# Substitutions in a minibinder against a DUF968 protein

The target is a DUF968 domain-containing protein from Castellaniella.

Target sequence: MMFPKSKPWRSPRHRRLVASLPCAACSIVGYSQAAHPNAGKGLGTKTSDILTFPLCCDRPGVRGCHSLHDQGGKVSREERTALELKYIEKTRASMIWHEWWPAEAEAEYQAAIQPLVRVVHGEAA

Starting binder sequence: QKLSKKEKRKLKKEAKKIGEKVFEERIKESEKKHGKDAEKAFDIFLDMLSDEELIELLKELKALQNQ

Predicted complex (target, then binder):
């Protein structure tokens, strides 16, 4: 018998560090928010904070990449998930370089990323 | 105003070459914790930089290389 699954990993510190990174989409500095992937949106639950990635916010006269990413109708769900995986991987790599990625983060990442990897892998196959 | 993809790739390649020498000990320490991901992490960190940040980093790397 398996133990009940843990609650999603939550780390305000991790989200703050992610938000300090350049936008993963356009590289602008100073405007990033820690965005959660939309994969799993139909389940009604927030994903792990370990899967957040930086996307810039809206500004006067400029629509941010976060809002554009969340906008429907331009890409398939599968295409959006692949883009999210790309942003998550870039974020993990940047966090490793900054020395913000302890063993606990890697363990959470490996567990949390599997559903997204399966969606992208299955579509490619 | 904005660097082309080719120009950015060229500057990233130069920054990687100089940066691997300048940050040699930092990369070695990171390899103890993250293995091959440490080398990839520096490369991807460079990819995330804005054009201005990449240019500024390259100037700093060249200055450090002369010490």
């Amino acid at each position: 018998m398996m133990f009940p699954k843990s609650k999603p990993w939550r780390s305000p510190r991790h989200r703050r560090l992610v938000a300090s990174l350049p936008c993963a989409a356009c590289s602008i500095v100073g405007y990033s928010q820690a965005a959660h992937p939309n994969a799993g949106k139909g389940l009604g639950t927030k994903t792990s904070d370990i899967l957040t990635f930086p996307l810039c916010c809206d500004r006067p006269g400029v629509r941010g990449c976060h809002s554009l990413h969340d906008q429907g109708g331009k890409v398939s769900r599968e295409e959006r998930t692949a883009l999210e995986l790309k942003y998550i991987e870039k974020t993990r790599a940047s966090m490793i370089w900054h020395e913000w990625w302890p063993a606990e983060a890697e363990a959470e990442y490996q567990a949390a990323i599997q559903p997204l990897v399966r969606v992208v892998h299955g579509e490619a196959a | 105003q904005k660097l082309s993809k080719k120009e950015k790739r060229k500057l990233k390649k130069e920054a990687k070459k100089i940066g691997e020498k300048v940050f040699e000990e930092r990369i070695k320490e990171s390899e103890k914790k993250h293995g091959k991901d440490a080398e990839k992490a520096f490369d991807i960190f460079l990819d995330m930089l804005s054009d201005e940040e990449l240019i500024e980093l390259l100037k700093e790397l060249k200055a450090l290389q002369n010490q």

All structures and binding outcomes described here are computational predictions, and none has been measured.

1. The first mutant, E24P, scores far below the starting design, which remains the baseline. Binder E24 lies in helix 1 and has no steady contact with the target, yet with proline there the binder has no reliably predicted position in the complex. Proline lacks a backbone amide hydrogen and tends to bend a helix. It probably disturbs the neighboring binder residues F23, R26 and I27, all of which rest against target W97.

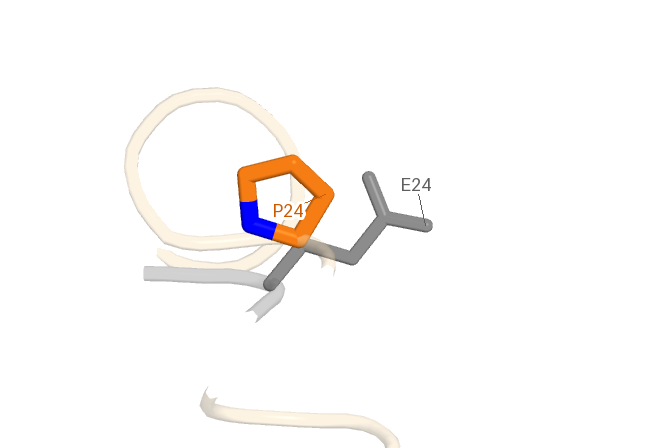
E24P is overlaid on the baseline pose, with the old side chain in gray and the new one in orange; target residues, blue in these close-ups, are too distant to appear here. Throughout, dashed lines are the polar contacts of just the one model drawn; some don't hold up in repeat predictions, and the text doesn't count them.

2. I44W also scores far below the baseline and is discarded. Binder I44, in helix 2, fits against target K90 and A93, whereas the tryptophan mutant has no dependable docking arrangement. An alanine and the hydrocarbon stem of a lysine make a suitable surface for a medium-sized aliphatic side chain. The large, rigid indole ring may not fit without pushing the two helices apart.

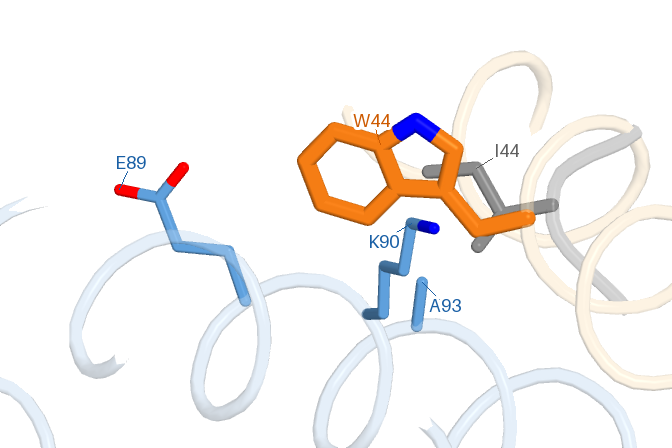
I44W is shown with target E89, K90 and A93.

3. With F45L, the mutant falls far below the baseline. Binder F45, in helix 2, lies against target W97, and the placement of the binder becomes uncertain when leucine replaces it. Both side chains are hydrophobic, but leucine is shorter and branched, and may be unable to cover the tryptophan as phenylalanine does. F45 is retained.

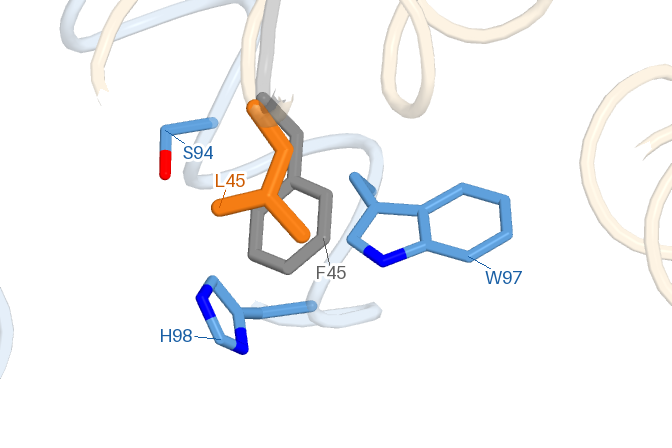
F45L is overlaid on the baseline pose beside target S94, W97 and H98.

4. A63K scores above the baseline and replaces it. Position 63 lies in binder helix 3, and neither alanine nor lysine makes a steady contact with the target, so the contacts do not explain the gain. Lysine is well suited to an exposed helical surface, and any benefit is presumably indirect.

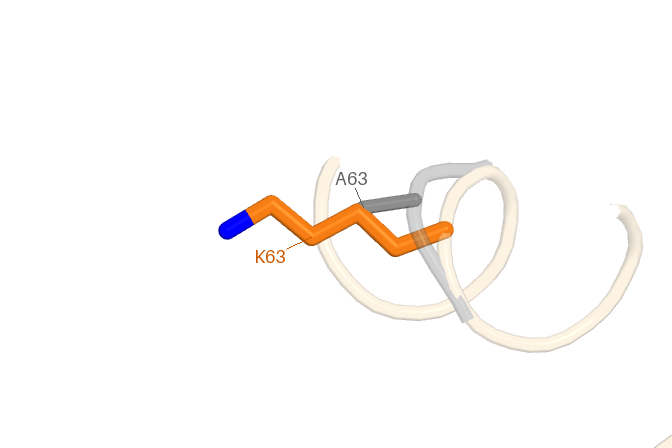
A63K is shown with no target residue near enough to be drawn.

5. H34Y, made on the new baseline, scores far below it and is dropped. Binder H34, at the end of helix 1, sits against target I96 and W101. With tyrosine, no convincing arrangement of the complex emerges. The substitution preserves a flat ring but makes it larger and adds a hydroxyl group, so the compact imidazole may simply suit this site better.

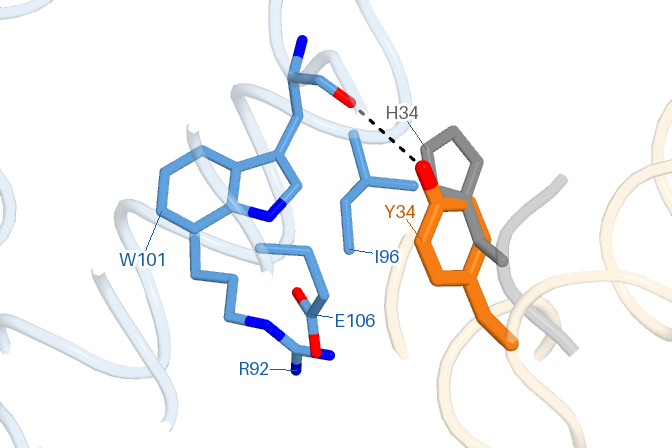
H34Y is shown with target R92, I96, W101 and E106.

6. The mutant S30L scores above the baseline and is carried forward. Serine at this position in binder helix 1 only grazes target I96. Leucine reaches farther and settles against target W97 and E99, joining the binder side chains already gathered around the tryptophan. The gain plausibly comes from burying more nonpolar surface, helped by the stronger preference of leucine for a helix.

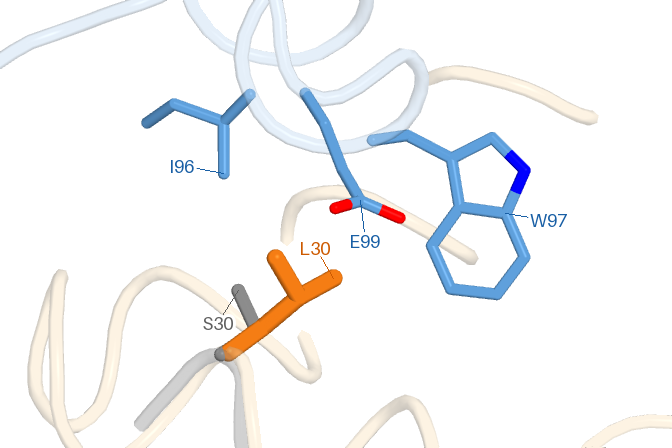
S30L is shown with target I96, W97 and E99.

7. The double mutant D37A/L49M scores above the baseline and succeeds it. Binder D37, in helix 2, forms a salt bridge with target R92; alanine gives this up and only brushes target R92 and I96. In the loop after helix 2, M49 skims target S27, just as L49 did. Nearby, the backbone of binder M48 gains a hydrogen bond to target S27, while binder A41 loses its packing against target A93. These changes suggest a small shift in how helix 2 sits. Neither substitution can be credited alone, but the salt bridge is evidently dispensable in this model.

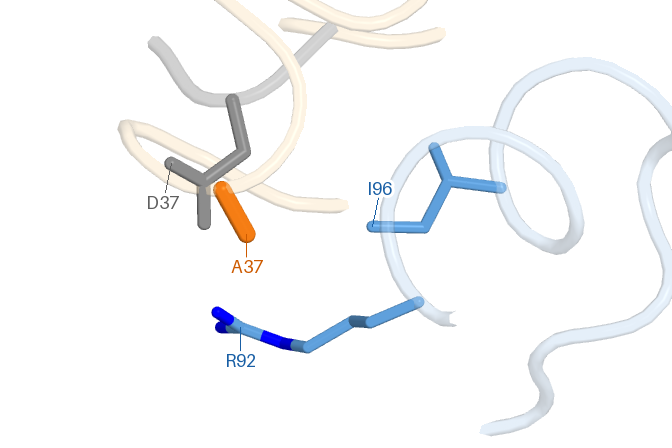
D37A is shown with target R92 and I96.

8. R26L/A37D scores far below the baseline, and neither substitution is kept. Binder R26, in helix 1, packs against target W97, forms a hydrogen bond to its backbone and makes a salt bridge with target E99. Leucine can supply neither polar interaction. A37D restores the aspartate that earlier paired with target R92, but the mutant has no reliable docked position. Because earlier designs docked with D37, suspicion falls mainly on R26L, although the two substitutions are not separated here.

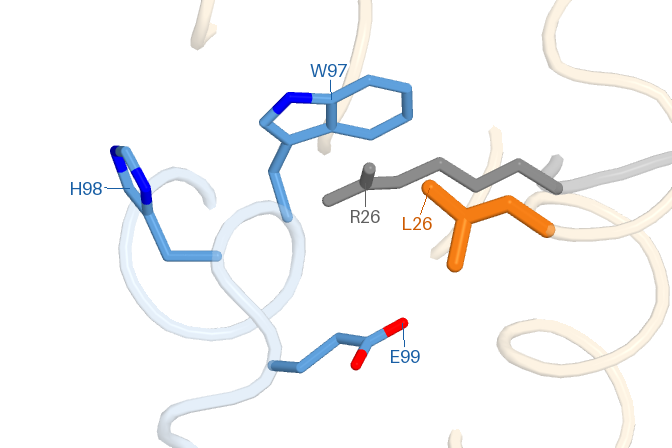
R26L is shown with target W97, H98 and E99.

9. E52A scores about level with the baseline, which stays in place. Position 52 is in binder helix 3, and neither glutamate nor alanine engages the target steadily. Both are comfortable in a helix, and this particular negative charge appears to matter little to predicted binding.

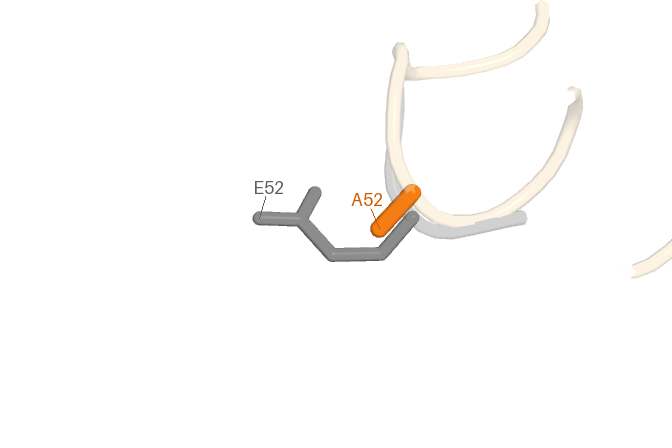
E52A is shown with no target residue within drawing range.

10. Four substitutions in binder helix 2, A37V/A41G/F42L/F45H, give a mutant that scores far below the baseline and is set aside. V37 packs against target R92 and I96, which alanine only brushed. Binder A41 rested on target I96, whereas G41 makes only glancing contact with target A93 and W97. L42 and H45 both still meet target W97, as the phenylalanines did. Glycine may loosen the helix, and the smaller leucine and more polar histidine may cover the tryptophan less well, but the loss cannot be assigned to any one of them. The closer contact at position 37 does not make up for it.

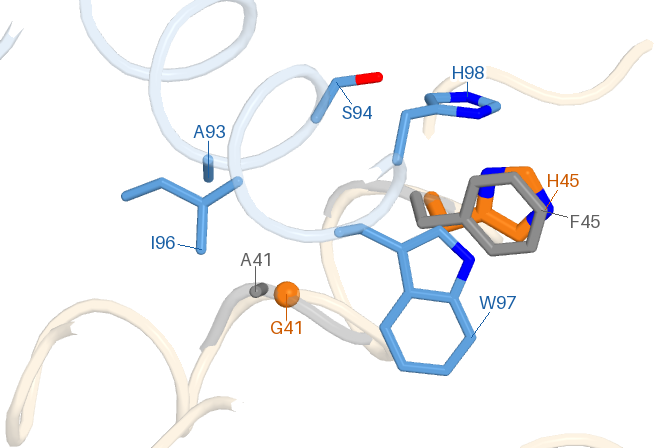
F45H and A41G are shown with target A93, S94, I96, W97 and H98.

11. H34Y, now made on a baseline containing L30, A37 and M49, scores below that baseline. This time the complex holds its arrangement: binder Y34 packs against target I96 and W101, as histidine does, and adds a hydrogen bond to the backbone of W101. The contacts alone do not account for the decline. Accommodating the larger ring may cost more than the new bond returns, which would also fit the result for mutant 5. Histidine stays.

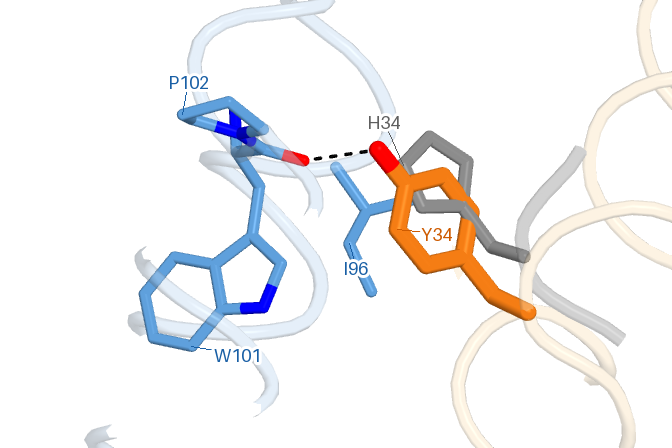
H34Y is shown with target I96, W101 and P102.

12. K8R/R26K/L46V/M49L scores above the baseline, and all four substitutions are carried forward. In binder helix 1, K26 preserves what arginine provided: packing against target W97, the hydrogen bond to its backbone and the salt bridge with target E99. It also packs against E99. Binder K8 lightly touched target S27, whereas R8 has no steady contact. Position 46, in helix 2, has none as either leucine or valine, and M49L restores the original loop residue, still skimming target S27. K26 is a plausible source of the gain, but it is not tested alone. The return of L49 does show that a high-scoring design can do without methionine there.

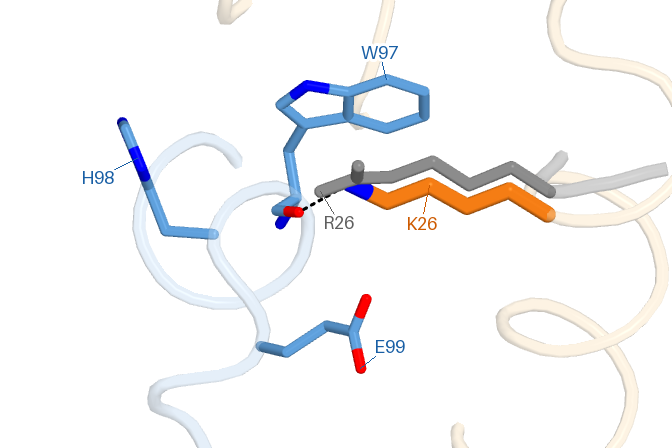
R26K is shown with target W97, H98 and E99.

13. F45M/I55K scores about the same as the baseline and is not adopted. In this baseline, binder F45 lies against both target W97 and H98; methionine keeps only the contact with W97. Position 55, in binder helix 3, has no steady target contact before or after. Unless the two substitutions offset each other, an aromatic ring is not essential at position 45. The long, flexible methionine may follow the surface of the tryptophan better than leucine did in mutant 3, although the surrounding sequence has also changed since then.

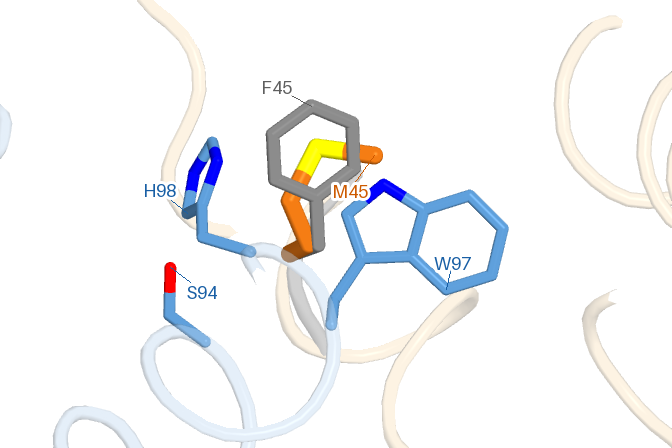
F45M is shown with target S94, W97 and H98.

14. The mutant L30K/I44M/F45L/M48D scores far below the baseline and is rejected. Every substitution alters a binder residue that packs on the target: L30 against W97, I44 against K90 and A93, F45 against W97 and H98, and M48 against A24 and K90. The backbone of M48 also bonds to target S27. After the changes, the binder cannot be placed with confidence. K30 and D48 put charges where nonpolar side chains lay, and F45L has already fared poorly alone, so there are several possible causes.

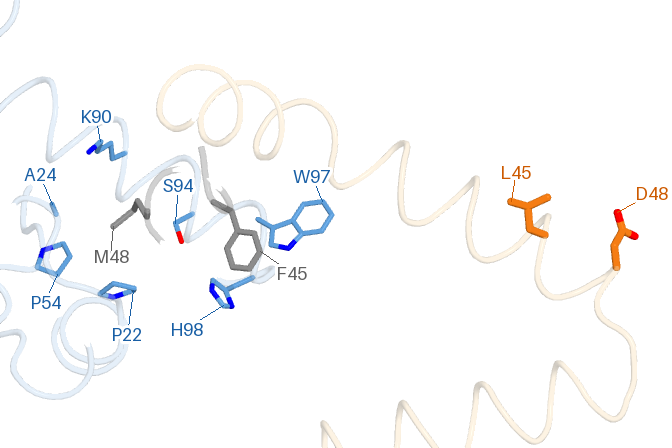
M48D and F45L are overlaid on the baseline pose with target P22, A24, P54, K90, S94, W97 and H98.

15. F23I scores far below the baseline, so phenylalanine is kept. Position 23, in binder helix 1, packs against target W97 with either side chain, and the presence of that contact therefore says little about its quality. Isoleucine branches close to the backbone, favors a helix only moderately and offers no broad, flat face. It probably fits the indole, or the adjacent binder core, less closely than the ring does.

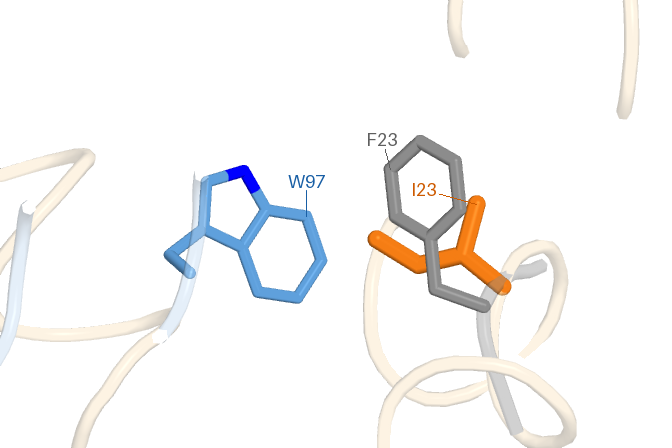
F23I is shown with target W97.

16. For F42R/M48P, the score is far below that of the baseline, which is unchanged. In binder helix 2, F42 rests against target W97, while M48 packs against target A24 and K90 and bonds through its backbone to target S27. The mutant yields no trustworthy pose. Arginine brings a charge into the nonpolar cluster around the tryptophan, and proline removes the long methionine side chain while constraining the end of the helix. Either could be responsible.

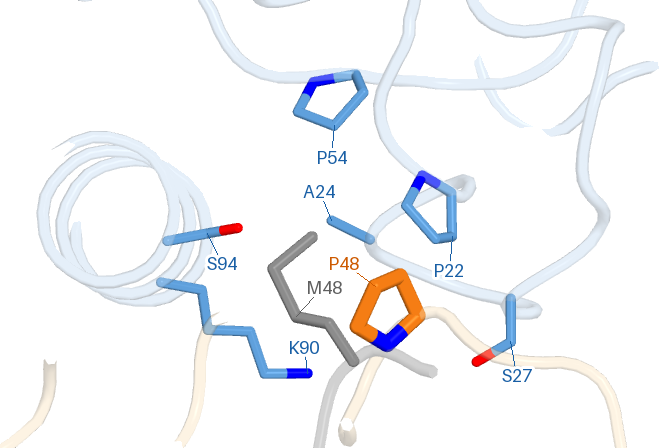
M48P is overlaid on the baseline pose with target P22, A24, S27, P54, K90 and S94.

17. L30G scores far below the baseline and is not kept. Binder L30 packs against target W97, whereas glycine makes no steady contact. The hydrogen bond from the backbone of binder M48 to target S27 also disappears, suggesting that the disturbance spreads across the interface. Glycine both removes the nonpolar side chain and tends to destabilize a helix. Together with S30L, this result supports a direct role for leucine at this position.

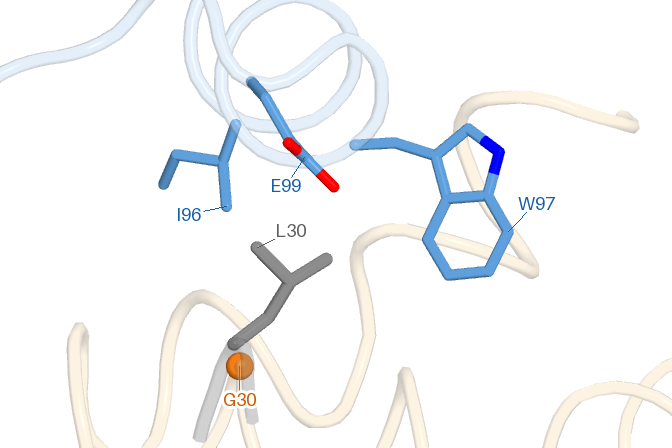
L30G is shown with target I96, W97 and E99.

The best design is mutant 12, which scores far above the starting design and has a confidently predicted interface. It differs from the start by K8R/R26K/S30L/D37A/L46V/A63K.

Final binder sequence: QKLSKKERRKLKKEAKKIGEKVFEEKIKELEKKHGKAAEKAFDIFVDMLSDEELIELLKELKKLQNQ

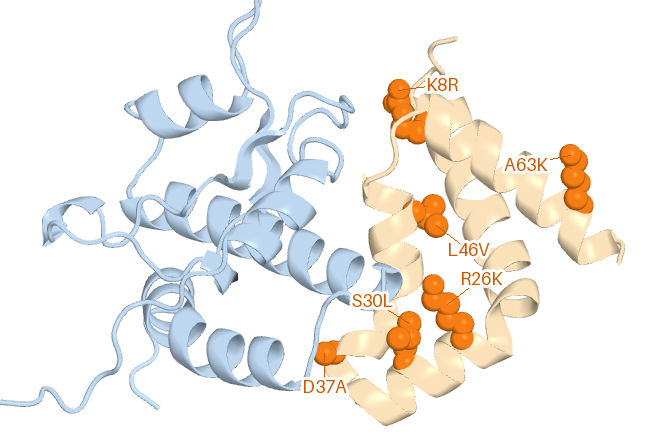
The final complex is shown with the target in pale blue, the binder in pale orange and the side chains that differ from the start as orange spheres.

The predictions favor a binder that surrounds target W97 with nonpolar side chains from two helices: F23, I27 and L30 from helix 1, and F42 and F45 from helix 2. Shape appears to matter as much as hydrophobicity. Phenylalanine is preferred to isoleucine at position 23, and leucine to serine or glycine at position 30. Position 45 favors phenylalanine over leucine and seems to tolerate methionine. At the edge of this cluster, the better-scoring designs have lysine or arginine at position 26, where a long, positive side chain can reach both target E99 and the backbone of W97.

Around this center, the modelled interface favors histidine over tyrosine at binder position 34, against target I96 and W101, and isoleucine over tryptophan at position 44, against target K90 and A93. Binder A41 rests on target I96, M48 covers target A24 and K90 while its backbone bonds to target S27, and E53 lies against target V29, although these positions are not tested singly. A salt bridge to target R92 is not required. The predictions argue against proline or glycine within the contacting helices and against larger rings at positions 34 and 44. Less directly, since the evidence comes from combined substitutions, they also discourage charges at the nonpolar positions 30, 42 and 48 and loss of the positive charge at position 26.